An arginine that meets both an aspartate and aromatic rings of the binder is the most distinctive residue of this largely helical site on a YCII-related domain-containing protein from Actinomycetota. The binder is a 68-residue minibinder. None of its variants has been made or assayed, and all structures and effects on binding are predictions.

Target sequence: MSTFVFRLEAPRPNFALDMTDEERQVMARHAAYWQPFIDSGQMVVFGPVLEQTGSWGLGVIEAEDEDELRQFAAADPVVTTGTGNIEIGKMLAGFVRPA

Starting binder sequence: SPGDVEKVDYELYFPERDKTFSVDAYFVGNVAVLFFDYKDLDEEDRAFLAARAQAIARALLARWRRRR

Backbone model:
Amino acid sequence: MSTFVFRLEAPRPNFALDMTDEERQVMARHAAYWQPFIDSGQMVVFGPVLEQTGSWGLGVIEAEDEDELRQFAAADPVVTTGTGNIEIGKMLAGFVRPA
Amino acid sequence: SPGDVEKVDYELYFPERDKTFSVDAYFVGNVAVLFFDYKDLDEEDRAFLAARAQAIARALLARWRRRR
């Protein structure tokens, strides 16, 4: 079991606040795509982050198989529609708050 | 059908704020994703809604599922 960090790169700086209807539909499909991980507790953190320079999507995921996770992420509607991109990094060290 | 997204717009009144908020809800599978118009909300309204977003989404999802 390892922890991975999911970074969803948005198509523009204020995406979290100015999505079109079509983009909102894609983001709803994106949320539904990851809901099983949220329900199981594998998704430790999931949500948009707003910074001074723009927004991006954060996920912190516990998974056994890195390659399977990367393949799963590549099929996310947010990626396949061309709306955004997902980069995945493996956490080398860290602490997760107690349950 | 699986994967279909349905959009429903709501006006939600909250006695605690004596205020009605517009929310656009997108339903797919077992998920409701909510969009509030944050541009017209002050910081107190944003904090109020952020603290309740999951509860609102669960309530709207339950109502939407009963209509189907």

The arginine, target R24, forms a salt bridge with binder D24 on strand 2. Binder Y26, on the same strand, lies against target D21, R24 and Q25 and hydrogen-bonds to D21, which also pairs with binder K7 on strand 1. On strand 3, binder F35 rests on target M19 and R24.

Farther along the target helix, alanines offer a low, nonpolar surface. Binder V28 covers target A28 and A32, binder V33 meets target A28, and binder V31 sits against target A31, A32 and Q35. In the binder's N-terminal loop, V5 contacts target Q25 and R29, and G3 makes a backbone hydrogen bond to R29. Each trial alters the running best, initially this starting design, and is compared with it. Substitutions always refer to the binder.

In trial 1, V5Q is predicted to weaken binding greatly. The loop valine lies against target Q25 and R29, whereas the glutamine variant cannot be placed reliably on the target. Both target residues have polar tips on hydrocarbon stems, and a compact nonpolar side chain plausibly suits those stems better than a flexible amide does.

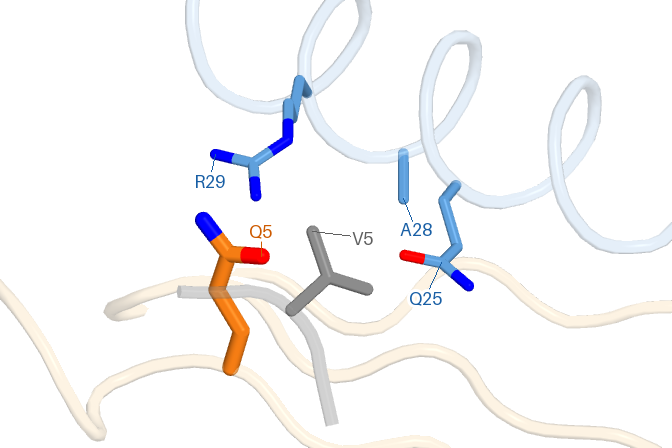
V5Q overlaid on the earlier design's pose, with the old side chain in gray, the new one in orange, and target Q25, A28 and R29 in blue. Throughout, dashed lines are the polar contacts of just the one model drawn; the text goes by what most predictions agree on, which may be fewer bonds.

If F35L were made, as in trial 2, binding would probably be severely compromised. The phenylalanine contacts target M19 and R24, and with leucine no dependable binding mode emerges. An aromatic face can interact favorably with methionine sulfur and lie flat along an arginine. Leucine is also nonpolar but has no ring, which suggests that hydrophobicity alone is insufficient here.

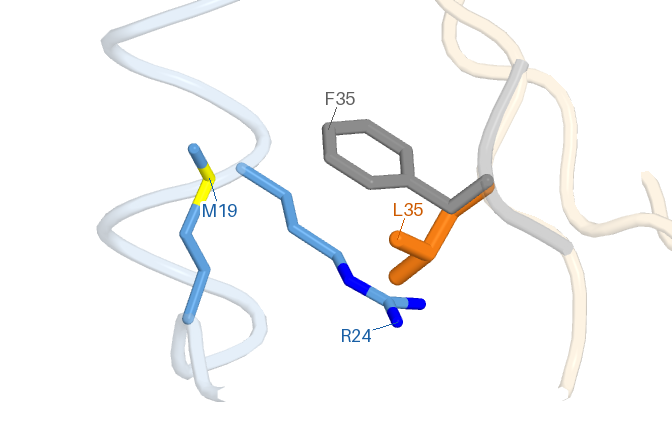
F35L superimposed on the earlier design's pose, beside target M19 and R24.

Carrying A32V/V33A in trial 3, the binder is impaired in predicted binding relative to the running best. Both positions are on strand 3, where V33 touches target A28 and binder A32 has no persistent target contact. The variant's placement is uncertain. Shortening residue 33 may leave a gap over the target alanine, and enlarging residue 32 may crowd the binder's own fold, but the two effects cannot be separated.

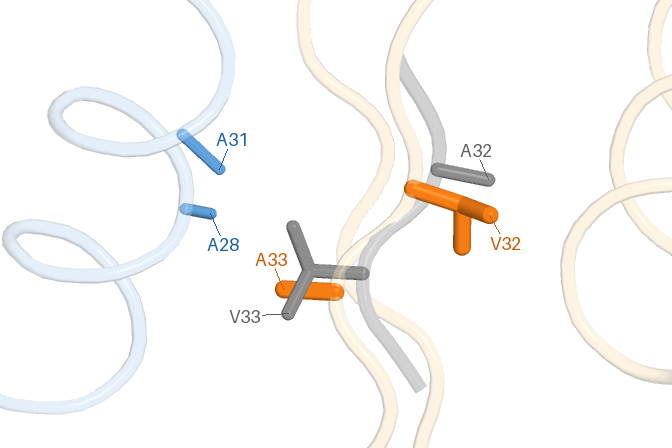
A32V/V33A in the binder, with target A28 and A31.

Introducing V28I/F35K in trial 4 is expected to lower binding sharply. Isoleucine adds a carbon where valine already meets target A28 and A32, while lysine replaces the ring beside target R24 with a positive charge. No trustworthy complex is obtained. Loss of the ring and charge repulsion could explain the result, leaving the effect of isoleucine unknown.

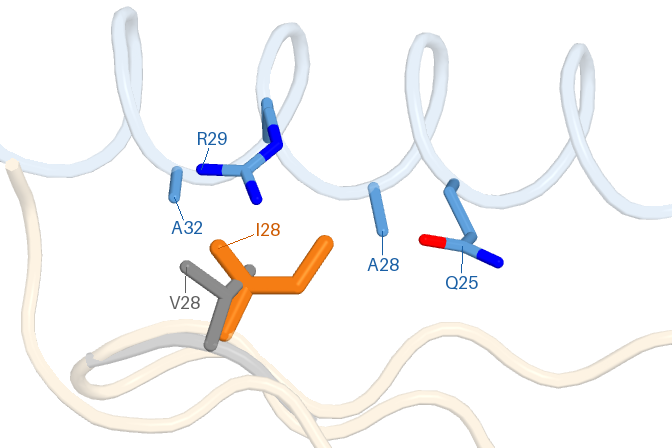
V28I laid onto the earlier design's pose, among target Q25, A28, R29 and A32.

As for V31A/F35Y in trial 5, the modelled binder holds the target more loosely. Alanine offers less surface than valine to target A31, A32 and Q35, and tyrosine adds a hydroxyl to the ring next to target M19 and R24. The new contacts are unresolved. The loss is milder than with F35L, consistent with some value in retaining a phenyl ring, although either substitution could cause the decline.

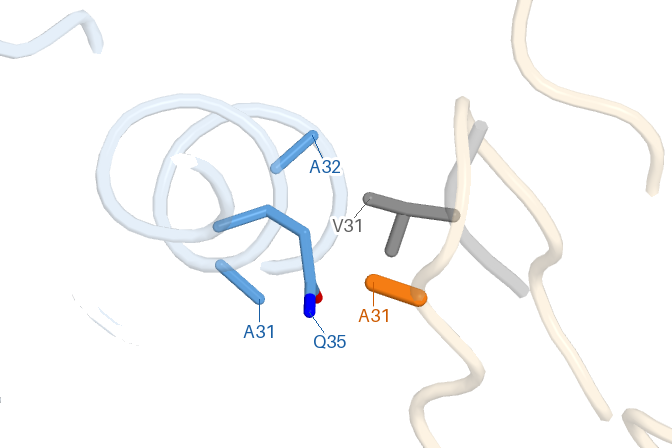
V31A, shown with target A31, A32 and Q35.

The computed outcome of V31F/F35T in trial 6 is a strongly destabilized complex. The pair puts a bulky ring where valine fits against the target helix and removes the ring that covers target M19 and R24. The variant has no well-defined position on the target. Crowding at one site and lost packing at the other are both plausible.

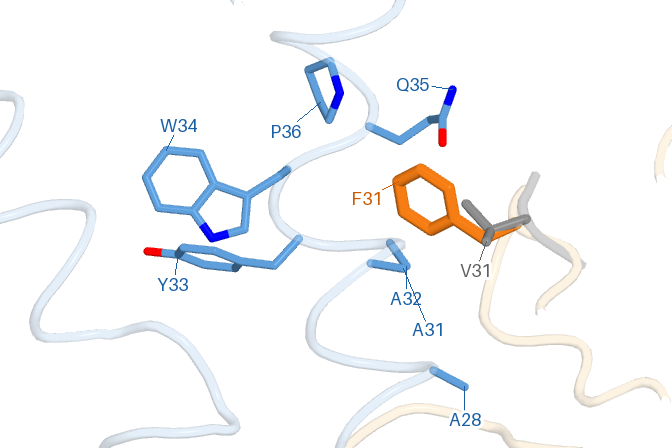
V31F on the earlier design's pose, with target residues including A28, A31, A32 and Q35.

In trial 7, V5R/F35R weakens predicted binding substantially. The original nonpolar side chains each lie against a target arginine, V5 against R29 and F35 against R24. Their replacements would bring like charges together at both places, which may be why no convincing bound arrangement is found.

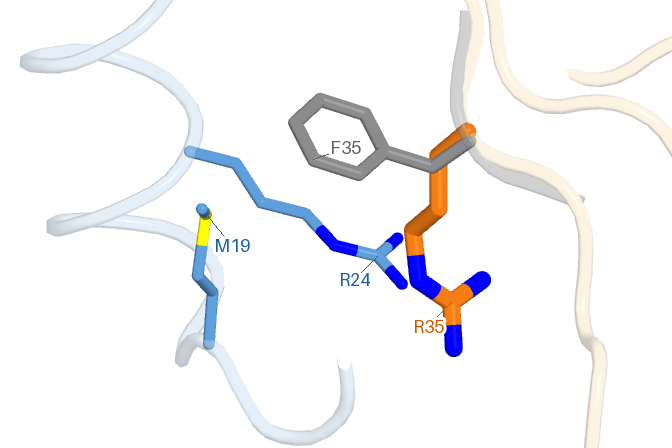
F35R overlaid on the earlier design's pose, next to target M19 and R24.

Were V31S/F35R introduced, as in trial 8, binding would probably suffer heavily. Serine is smaller and more polar than the valine that covers target A31, A32 and Q35, and arginine again displaces the ring beside target R24. The variant's contacts cannot be assigned, but strand 3 presumably loses nonpolar packing at both positions.

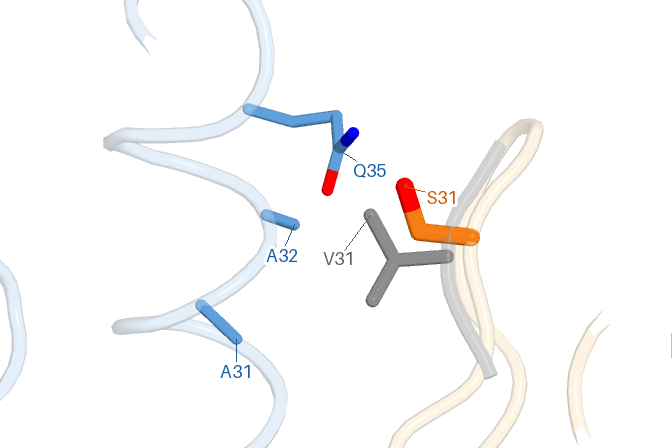
V31S placed on the earlier design's pose, facing target A31, A32 and Q35.

With G3Q/Y26G in trial 9, the binder is predicted to be greatly impaired relative to the running best. Glycine at position 26 deletes both the ring that lies along target R24 and Q25 and the hydroxyl available to target D21, and it generally destabilizes strands. Glutamine at position 3 may also alter the loop that hydrogen-bonds to target R29. The tyrosine seems the likelier cause, but neither change is tested alone and the bound geometry is uncertain.

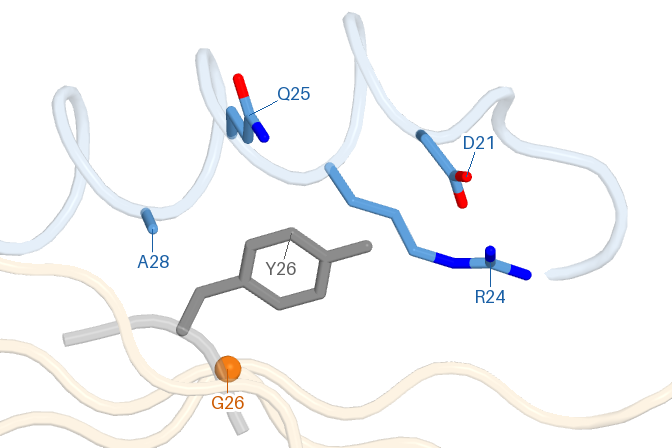
Y26G, with target D21, R24, Q25 and A28.

Introducing V31P/F35R in trial 10 is expected to reduce binding markedly. Proline replaces the valine on target A31, A32 and Q35, and its constrained backbone and missing amide hydrogen could distort strand 3. Arginine once more removes the aromatic contact with target M19 and R24. The variant cannot be positioned with confidence, and the starting design remains the running best.

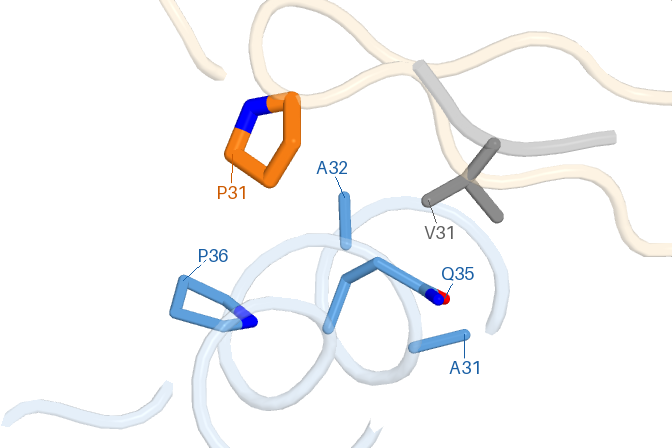
V31P superimposed on the earlier design's pose, near target A31, A32, Q35 and P36.

In the case of G3D/A53N, trial 11, the binder is predicted to hold the target more tightly. The backbone hydrogen bond from G3 to target R29 gives way to a glancing contact from D3, and position 53, on binder helix 1, has no persistent target contact before or after. These contacts do not explain the gain. A negative charge near R29 may help, as may an effect of asparagine within the binder. Both substitutions are carried forward.

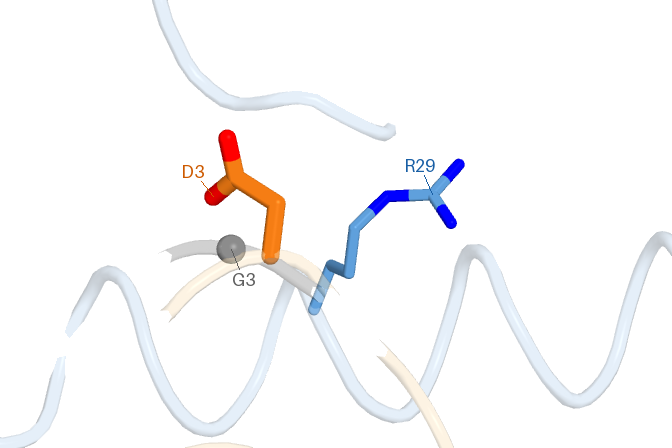
G3D, shown with target R29.

The predicted result of V31W/R46V in trial 12 is a much less stable complex. In the running best, V31 rests on target A32 and Q35, while R46 on binder helix 1 only grazes target L50. The variant has no reliable placement. Tryptophan may be too large to sit so close to the target helix, although a cost from losing R46 cannot be excluded. Neither change is kept.

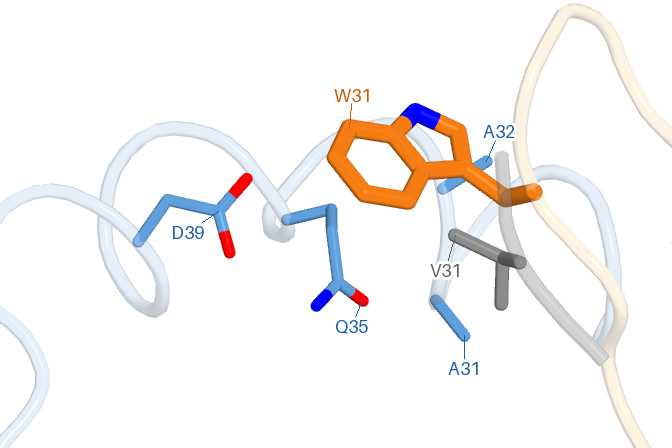
V31W, with target A31, A32, Q35 and D39.

In trial 13, V33T improves predicted binding. Threonine sits against target A28 just as valine does, keeping the size and β-branched shape while exchanging a methyl group for a hydroxyl. That similarity probably preserves the fit and the strand, but the unchanged contact does not reveal why threonine does better. V33T joins G3D/A53N in the running best.

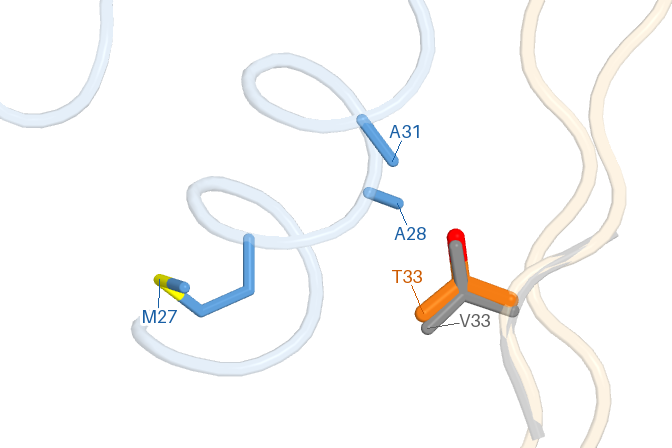
V33T, beside target M27, A28 and A31.

If D9S/E11S were made, as in trial 14, binding would probably be improved. Both positions lie on strand 1, and neither has a lasting target contact before or after, so any benefit appears indirect. Removing two nearby negative charges might ease repulsion within the binder's sheet or with acidic target residues at longer range. The pair is carried forward together.

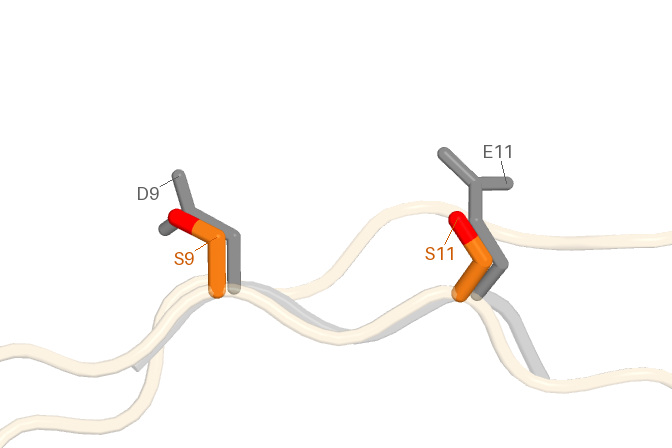
D9S/E11S in the binder, with no target residue near enough to be drawn.

Bearing D3P/F35R in trial 15, the binder is severely impaired in computed binding relative to the running best. In that design, D3 makes the backbone hydrogen bond to target R29 seen earlier with glycine, and F35 still lies on target M19 and R24. Proline removes the negative charge and restricts the loop, while arginine brings the same likely penalties as before. No credible bound arrangement results, and the pair is discarded.

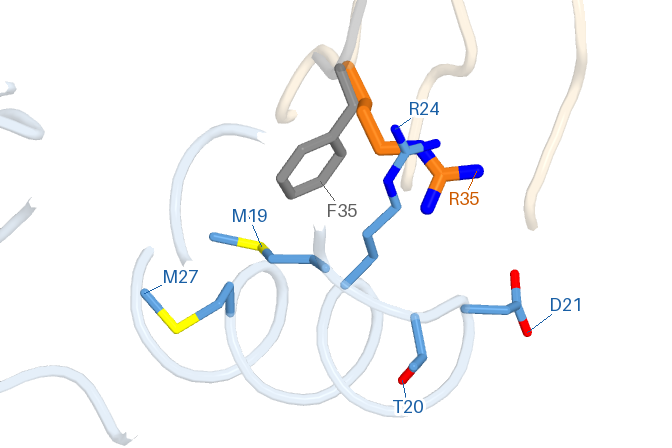
F35R laid onto the earlier design's pose, with target M19, T20, D21, R24 and M27.

Introducing V5M/F35W in trial 16 is expected to lower binding greatly. Here the contacts persist, with M5 against target Q25 and R29 and W35 against target M19 and R24, so they do not account for the loss. Both replacements are largely nonpolar but bigger than the originals, suggesting that size or shape matters at one or both positions. The running best is unchanged.

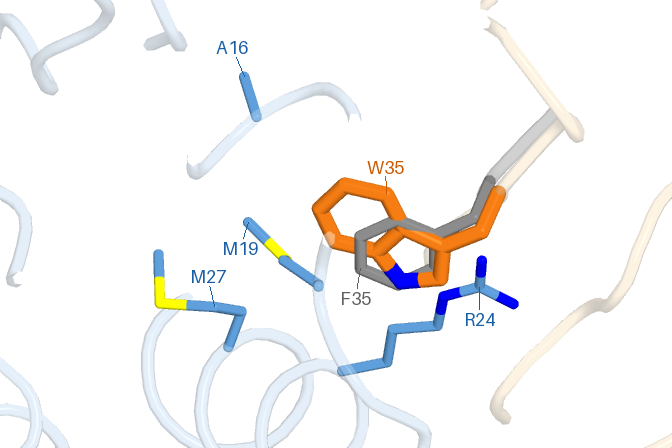
F35W, with target A16, M19, R24 and M27.

The best design overall is that of trial 14, which carries G3D/D9S/E11S/V33T/A53N and is predicted to bind far better than the starting design.

Final binder sequence: SPDDVEKVSYSLYFPERDKTFSVDAYFVGNVATLFFDYKDLDEEDRAFLAARNQAIARALLARWRRRR

Its interface is modelled with confidence and retains the original salt bridges, the hydrogen bonds and nearly all of the packing. In addition, binder V28 reaches target R29, and binder Y38, in a loop, rests on target L17, although neither binder residue is substituted.

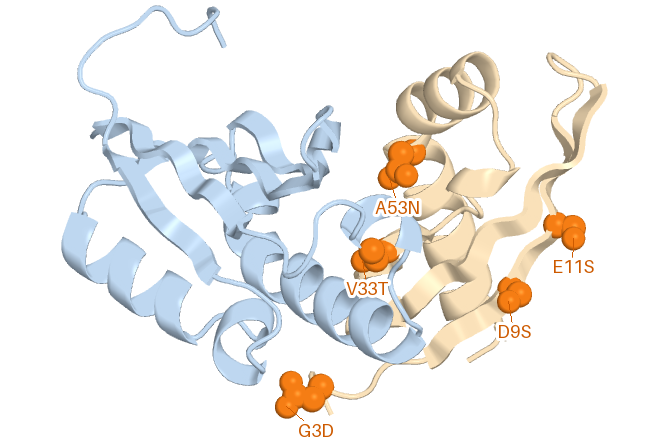
The whole final complex, with the target in pale blue, the binder in pale orange, and side chains that differ from the start as orange spheres.

Against this target, the predictions favor a sheet that lays aromatic rings around target R24 and compact β-branched residues over target A28, A31 and A32. Single substitutions support phenylalanine over leucine at binder position 35, against target M19 and R24, and valine over glutamine at position 5, against target Q25 and R29. They also favor threonine over valine at binder position 33. Binder Y26, V28 and V31 complete the main packing surface, and every variant that replaces one of them fares worse, though always alongside another change. The salt bridges from binder K7 to target D21 and from binder D24 to target R24 are present in both the starting and final models, but their contribution is untested.

The predictions argue against placing positive charges beside target R24 or R29 and, mostly on the evidence of paired substitutions, against changing the size or shape of the packing side chains. They favor keeping those shapes while making modest polar changes: threonine at binder position 33, aspartate at 3 together with asparagine at 53, and serines in place of the acidic residues at 9 and 11.